Student: A methionine juts from a helix of our target, a bacterial DinB-like domain protein, and meets aromatic rings on a 69-residue minibinder.

Target: MLSDFLDEYRRYRLLGEKAIAQLPDDALNRIPAADANSVAMLMRHVGGNLASRFTNFLAEDGEKPWRERDTEFETRDYTRAEVDEWWARGWSVLEREVGALADADLARTVHIRGQPLTVHQALCRSLAHVAMHVGQIVLLAREATGDRWQTLSIPKGKSAEYNRSPTLEKRPH

Starting binder: MDEYLRDFLDFLRRARARAGDGERAAFVDSLLDEFLASLWFQLELRHHFPSEADREAFVRRVRRYVGSY

A model of the two together, with the target as the first chain:
């Protein structure tokens, strides 16, 4: 169970990093119209969120007093080095803290802004958050890269349905 | 399903609408397929829909909403 969560987190990290590597430098801070966040902002947000949720995961609230949440959505020009650092730090925290858990820890209680949830619920909630924002990053990078886009080599997730007959599909059957 | 799922599906719907050609629309469709196959979505789907038929019907609704149908 825990290894399945780690595999999924690592898959989304890889997907995001492959997309970010193709992103033109002049698109890093580009604000999409109605969607409101640049790839730079999303990278900082994912990194900051992971660091906040998972630093001292079993001992501290998932919303840290040092987190500058409002600044994560502030429009400004980021360097690629800045957002790479935010991104890498958040993932490093996740790897360390979640990698140290045992399956028996899944039922333990943690808190986010004082609200209780199980470790299992916290892992699922953060995985959904990562999946959503990595999806945004991938789409924005694809759009900015245009004809130069190179197909991502995306590892398949583990699910019973997926293992049996993985289909990129129009309606099958 | 909660509000961030809806926000992401709205993002995909808008991206699909602006895609313009078959290759870019197919890319949005394949990204949706990856999301639908993810561990978190599969767990959420089974939590809300114990029946396989209801899960399949919900997935068809999601695809229709995004415009990948």
């Amino acid at each position: 169970m825990l290894s399945d969560f780690l595999d999924e987190y690592r898959r989304y990290r890889l997907l995001g990093e492959k997309a970010i590597a193709q992103l033109p430098d002049d698109a890093l801070n580009r604000i999409p119209a109605a969607d409101a966040n640049s790839v730079a902002m999303l990278m900082r947000h994912v990194g900051g969120n992971l660091a906040s949720r998972f630093t001292n995961f079993l001992a501290e609230d998932g919303e840290k007093p040092w987190r500058e949440r409002d600044t994560e959505f502030e429009t400004r020009d980021y360097t690629r080095a800045e957002v790479d650092e935010w991104w890498a730090r958040g993932w490093s925290v996740l790897e360390r803290e979640v990698g140290a858990l045992a399956d028996a820890d899944l039922a333990r209680t943690v808190h986010i802004r004082g609200q209780p949830l199980t470790v299992h619920q916290a892992l699922c909630r953060s995985l959904a958050h990562v999946a959503m924002h990595v999806g945004q990053i991938v789409l924005l990078a694809r759009e900015a890269t245009g004809d130069r886009w190179q197909t991502l080599s995306i590892p398949k997730g583990k699910s019973a349905e997926y293992n049996r007959s993985p289909t990129l599909e129009k309606r099958p059957h | 399903m909660d509000e961030y799922l809806r926000d992401f599906l709205d993002f995909l719907r808008r991206a699909r609408a602006r895609a313009g050609d078959g290759e870019r629309a197919a890319f949005v469709d394949s990204l949706l397929d990856e999301f639908l196959a993810s561990l978190w979505f599969q767990l959420e789907l089974r939590h809300h829909f114990p029946s396989e038929a209801d899960r399949e019907a919900f997935v068809r609704r999601v695809r229709r909403y995004v415009g990948s149908y």

Tutor: That is the target's Met132. The structures and binding effects here are all predictions, not measurements, and may be mistaken.

Student: The binder's Phe8, in helix 1, rests on target Met132 and Gly135, and its Leu39, in helix 3, on target Asp4, Phe5 and Glu8. What does F8V+L39Q do?

Tutor: It is predicted to destabilize the complex greatly, leaving no reliable pose. Both changes remove nonpolar surface, a plausible cause, but their effects cannot be separated. The start remains the working design.

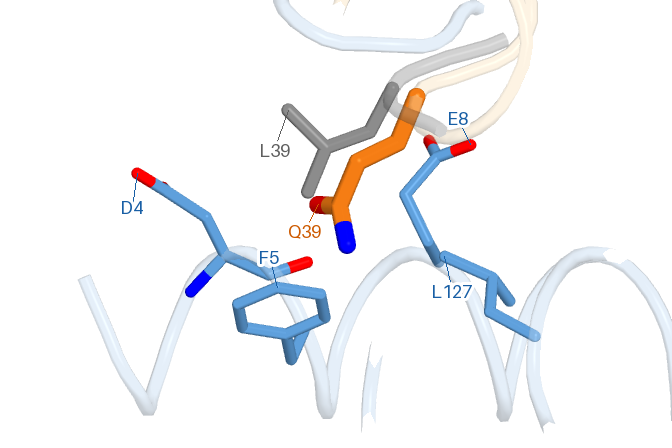
L39Q overlaid on the earlier pose by target Asp4, Phe5 and Glu8, with old side chain gray, new orange and target blue. In every panel, a dashed line is a polar contact in that particular model; the text follows the consensus of the predictions, so the two can differ.

Student: And R24L? That helix 2 arginine only grazes target Arg142 and Glu143.

Tutor: Computed binding holds level, so it isn't kept. Leucine leans on Glu143, but the binder shifts and its Leu31 leaves target Gly135, perhaps an even trade.

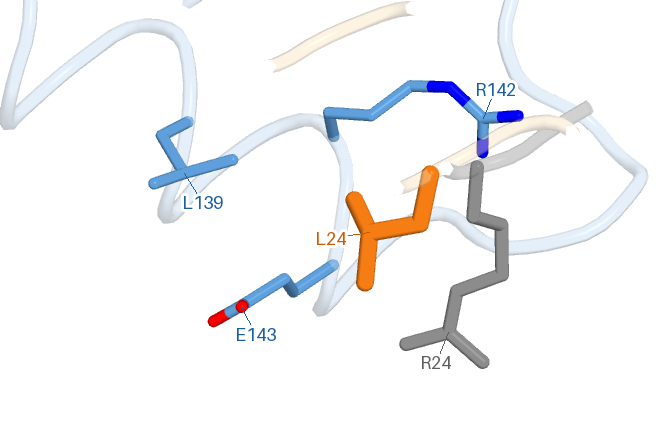
R24L beside target Arg142 and Glu143.

Student: Binder Leu31 lies against target Gly135 and Leu139. What about L31K?

Tutor: Predicted stability is about the same, and leucine stays. Lysine still reaches Leu139, probably with its hydrocarbon stem, though the pose moves and a salt bridge to target Arg11 disappears.

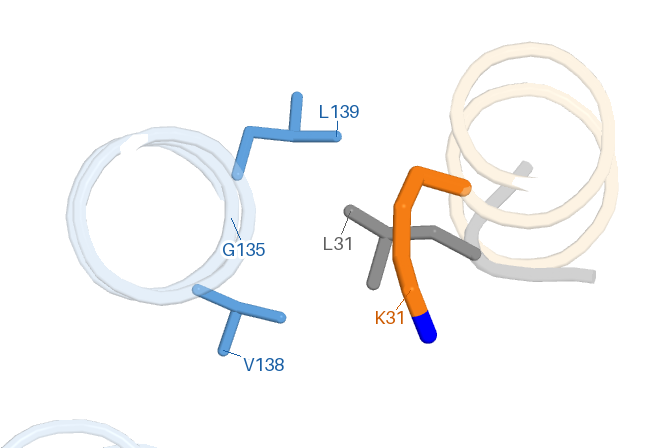
L31K near target Gly135, Val138 and Leu139.

Student: F11Y+F27Q? Binder Phe11 touches target Gln136, Leu139 and Leu140, while Phe27, in binder helix 2, sits among target Val138, Leu139, Arg142 and Trp149.

Tutor: Computed binding goes down, and the binder's placement becomes uncertain. Glutamine may be too polar for that largely greasy patch, though the tyrosine could contribute.

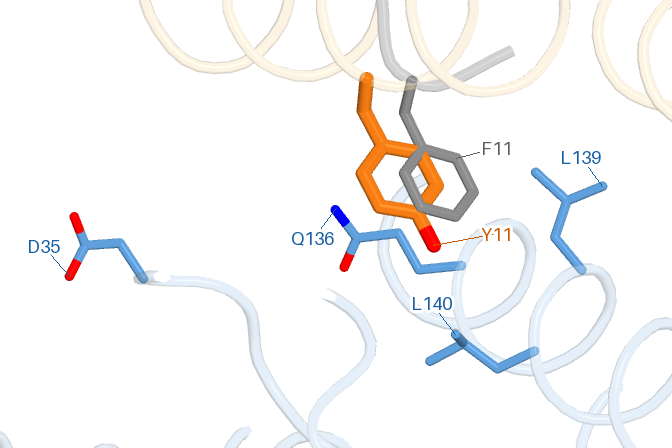
F11Y with target Gln136, Leu139 and Leu140.

Student: Binder Arg14 brushes target Asp35, and the binder's loop residue Ser38 brushes target Glu8, Arg11 and Tyr12. How does R14K+S38Q fare?

Tutor: This variant is predicted to destabilize the complex, with no dependable pose. Such light contacts don't explain why.

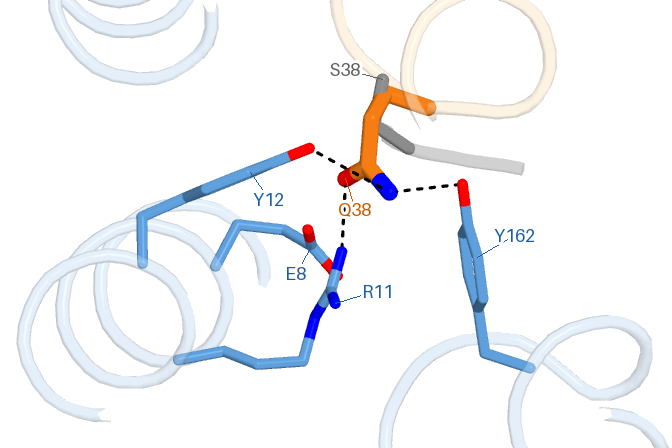
S38Q near target Glu8, Arg11 and Tyr12.

Student: Y4F+F8V alters both binder rings on target Met132. What happens?

Tutor: Computed binding falls, and no clear docking emerges. Both variants containing F8V lose ground, suggesting valine is too short to cover the methionine, though that change never appears alone.

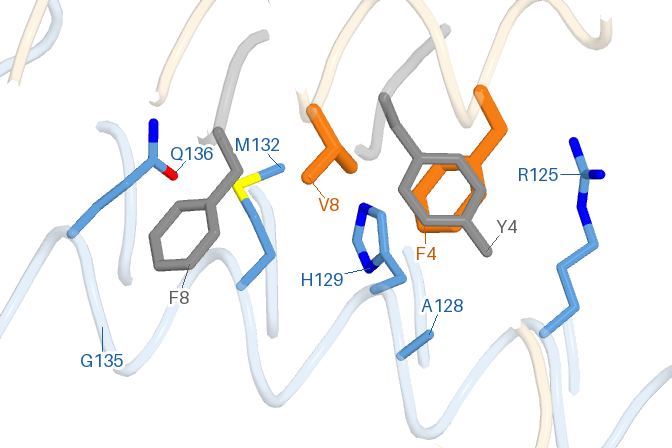
Y4F+F8V around target Met132 and Gly135.

Student: R18A+F27I? Binder Arg18 forms a salt bridge with target Glu143, and binder Phe27 occupies the patch by target Trp149.

Tutor: The pair is predicted to destabilize the complex, and the pose is unresolved. Losing either the charge pair or the ring could be responsible.

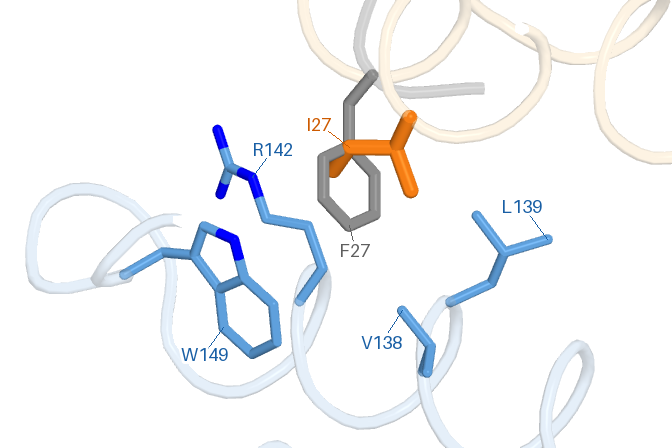
F27I among target Val138, Leu139, Arg142 and Trp149.

Student: And F27V alone, at that same patch?

Tutor: Computed binding goes down, again without a trustworthy pose. This isolates binder position 27: a broad ring probably spans the patch in a way that valine, isoleucine and glutamine cannot.

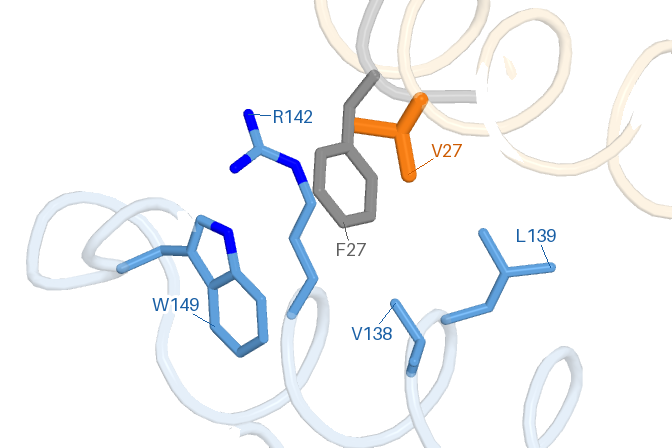
F27V facing target Val138, Leu139, Arg142 and Trp149.

Student: In binder helix 1, Leu5 has no steady partner and Leu12 hardly reaches target Leu139. What does L5F+L12F give?

Tutor: It is predicted to stabilize the complex greatly, and replaces the start as the working design. The new Phe5 meets target Met132, and the new Phe12 target Leu139. Binder Phe35 gains target Leu15, and binder Ser38 and Trp40 hydrogen-bond to target Tyr12, although binder Leu31 leaves target Gly135.

Student: Before weighing that, step back to the variant that precedes it, L12W+W40L, also made from the start. Binder Trp40, in helix 3, lies on target Cys124, Leu127 and Ala128.

Tutor: There computed binding drops, with no settled pose, and neither change is kept. Leucine may underfill the tryptophan's place, or the new tryptophan may be too bulky.

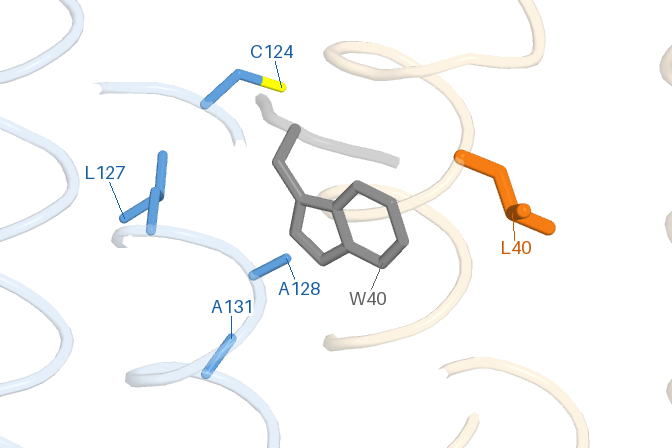
W40L overlaid on the earlier pose by target Cys124, Leu127 and Ala128.

Student: Then why does L5F+L12F behave differently?

Tutor: Its rings probably fill gaps that the leucines leave, while binder Trp40 stays in place. Neither change earns the credit alone, and both carry forward.

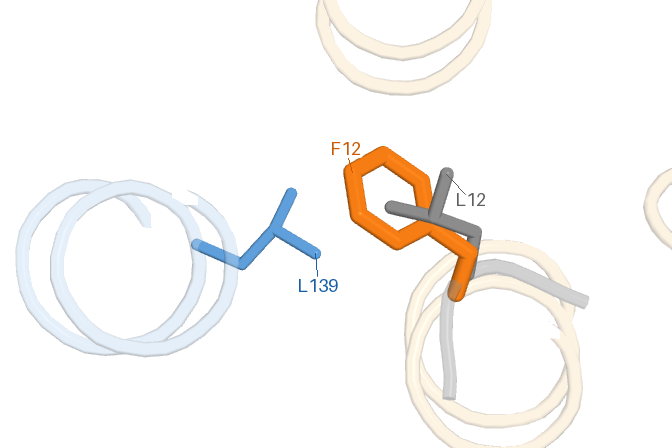
L12F beside target Leu139.

Student: Binder Tyr4 now hydrogen-bonds to target Arg69 and touches Met132, while Phe58, in binder helix 4, has no steady contact. Y4D+F58Y?

Tutor: Computed binding goes up, and both changes join the working design. The aspartate only skims Met132, the new tyrosine finds no partner, and binder Phe35 swaps target Leu15 for Ala131. A negative charge near Arg69 might help, but the contacts offer no clear explanation.

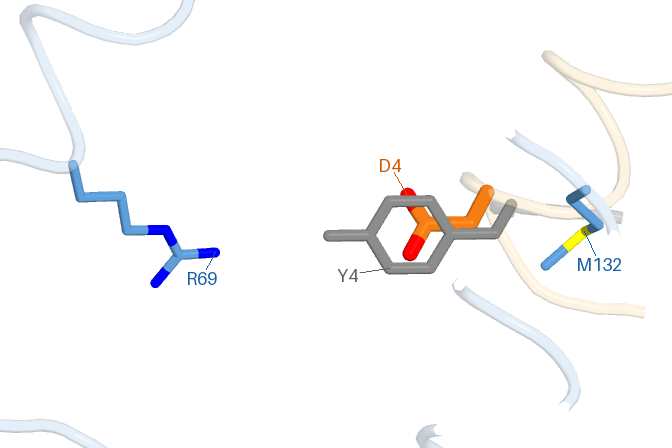
Y4D near target Arg69 and Met132.

Student: What about F12L+H47R? Binder Phe12 covers target Leu139, and His47, in binder helix 3, lacks a steady partner.

Tutor: The variant is predicted to destabilize the complex. Neither new residue holds a contact, and the pose shifts. Binder Asp4 gains a salt bridge to target Arg69, but binder Phe5 and Phe27 lose target Met132 and Trp149, respectively. The lost ring probably helps seat the binder, though H47R may matter too.

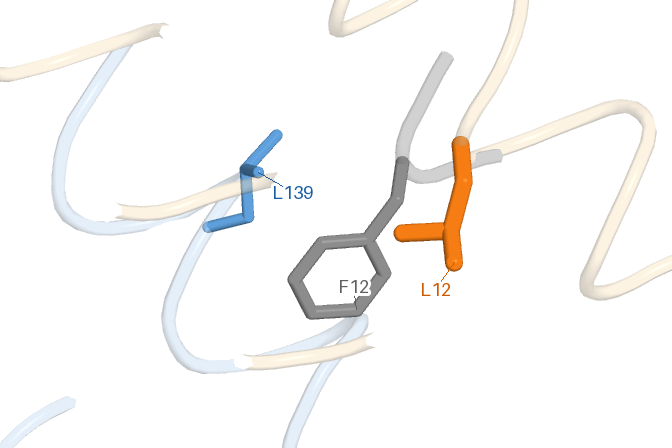
F12L beside target Leu139.

Student: L43I? That helix 3 leucine lightly touches target Phe5 and Cys124.

Tutor: Computed binding is essentially unchanged, so leucine stays. Isoleucine sits more firmly on both, but either nonpolar shape seems adequate.

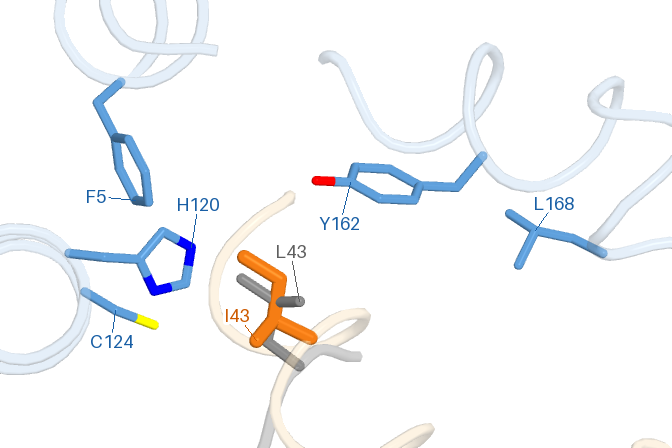
L43I near target Phe5 and Cys124.

Student: Binder Glu34, in helix 2, pairs with target Arg11. Does E34D matter?

Tutor: It makes no appreciable predicted difference and isn't adopted. The salt bridge survives as the pose shifts, apparently accommodating the shorter acid.

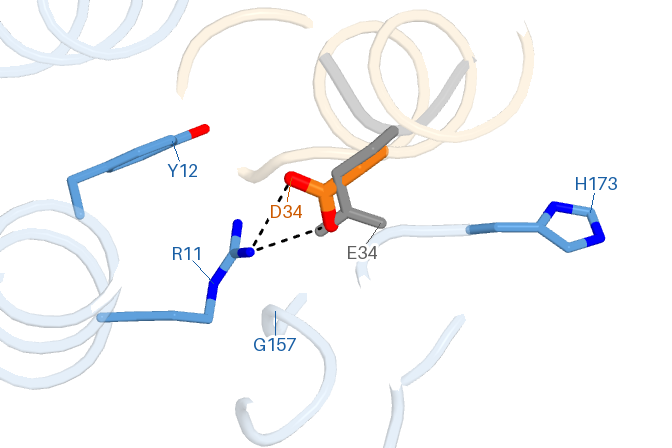
E34D with target Arg11 and Tyr12.

Student: And F11A, replacing the ring against target Gln136, Leu139 and Leu140?

Tutor: That is predicted to stabilize the complex, and it enters the working design. Alanine scarcely touches the target, but binder Arg14 now meets target Ala33, binder Arg18 hydrogen-bonds to the backbone of target Pro32, and binder Asp4 settles on target Met132. Binder Phe27 loses target Leu139. Less bulk may let helix 1 lie closer.

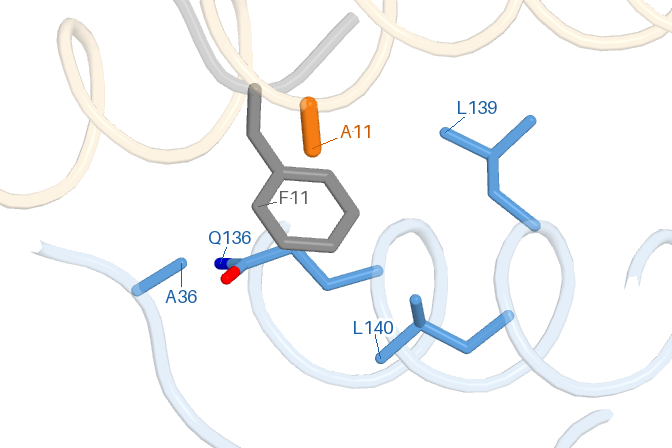
F11A by target Gln136, Leu139 and Leu140.

Student: R60K+Y69F? Neither binder residue, in helix 4 and the tail, steadily contacts the target.

Tutor: Computed binding stays about where it is, and neither is kept. The replacements also lack steady contacts, which likely explains it.

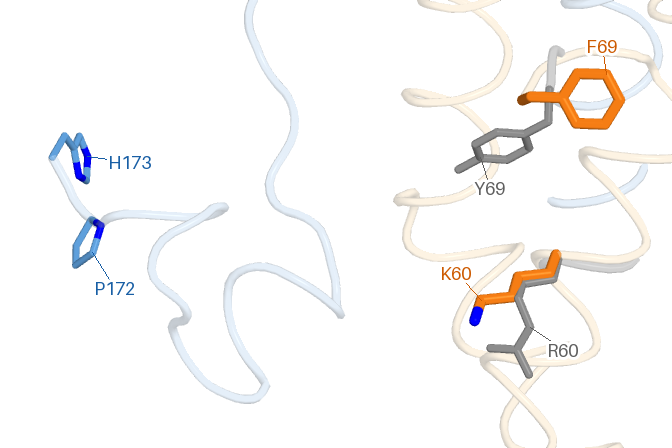
R60K+Y69F with target Pro172 and His173.

Student: How about E34D+L43K, where binder Glu34 pairs with target Arg11 and binder Leu43 now rests on target Phe5?

Tutor: Computed binding goes down. The salt bridge persists, but lysine lies against target His120 and Cys124, and the shifted binder loses hydrogen bonds to target Ser159 and Tyr12 and a contact with Tyr162. Since E34D alone is neutral in an earlier design, the likelier cause is a charge at a nonpolar position.

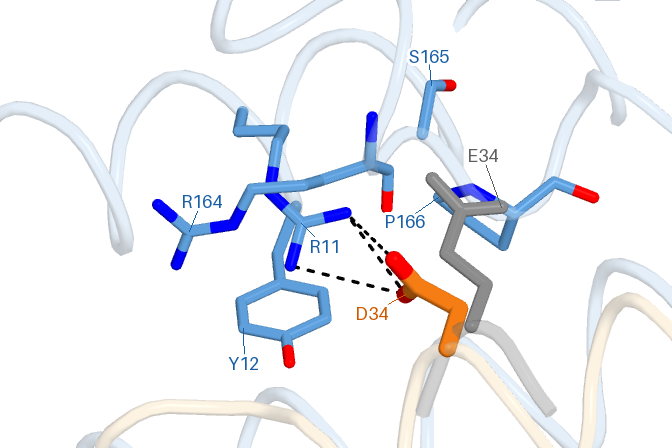
E34D near target Arg11, Tyr12 and Arg164.

Student: Which design comes out best?

Tutor: The one carrying Y4D+L5F+F11A+L12F+F58Y, with a confidently modelled interface and computed binding far above the start.

Final binder: MDEDFRDFLDAFRRARARAGDGERAAFVDSLLDEFLASLWFQLELRHHFPSEADREAYVRRVRRYVGSY

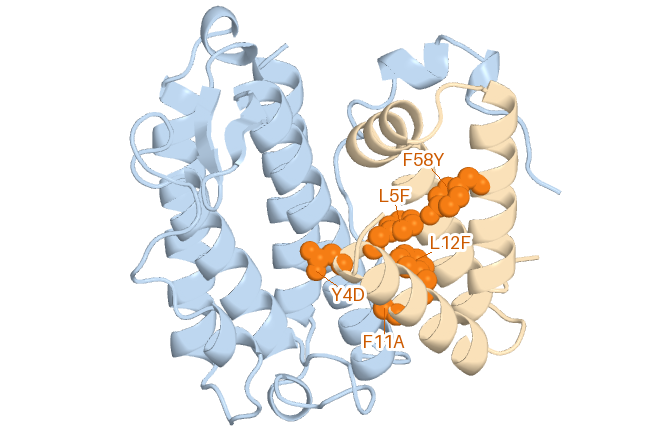
The final complex, target pale blue and binder pale orange, with changed side chains as orange spheres.

Student: So what does this target want from a binder?

Tutor: The predictions favor aromatic cover for its nonpolar helical face: binder Phe5 and Phe8 on target Met132, Phe12 on target Leu139, Phe27 on target Val138, Arg142 and Trp149, and Phe35 and Trp40 around target Tyr12 and Ala131. In that setting they prefer a small residue at binder position 11 and a nonpolar one at 43.

The polar contacts are an acid at binder position 34 for target Arg11, binder Arg18 for target Glu143, and hydrogen bonds from binder Ser38 and Trp40 to target Tyr12. The predictions argue against shrinking binder Phe27. Less certainly, because those changes come in pairs, they disfavor removing the binder's rings at 8, 12 and 40, or making its positions 39 and 43 polar.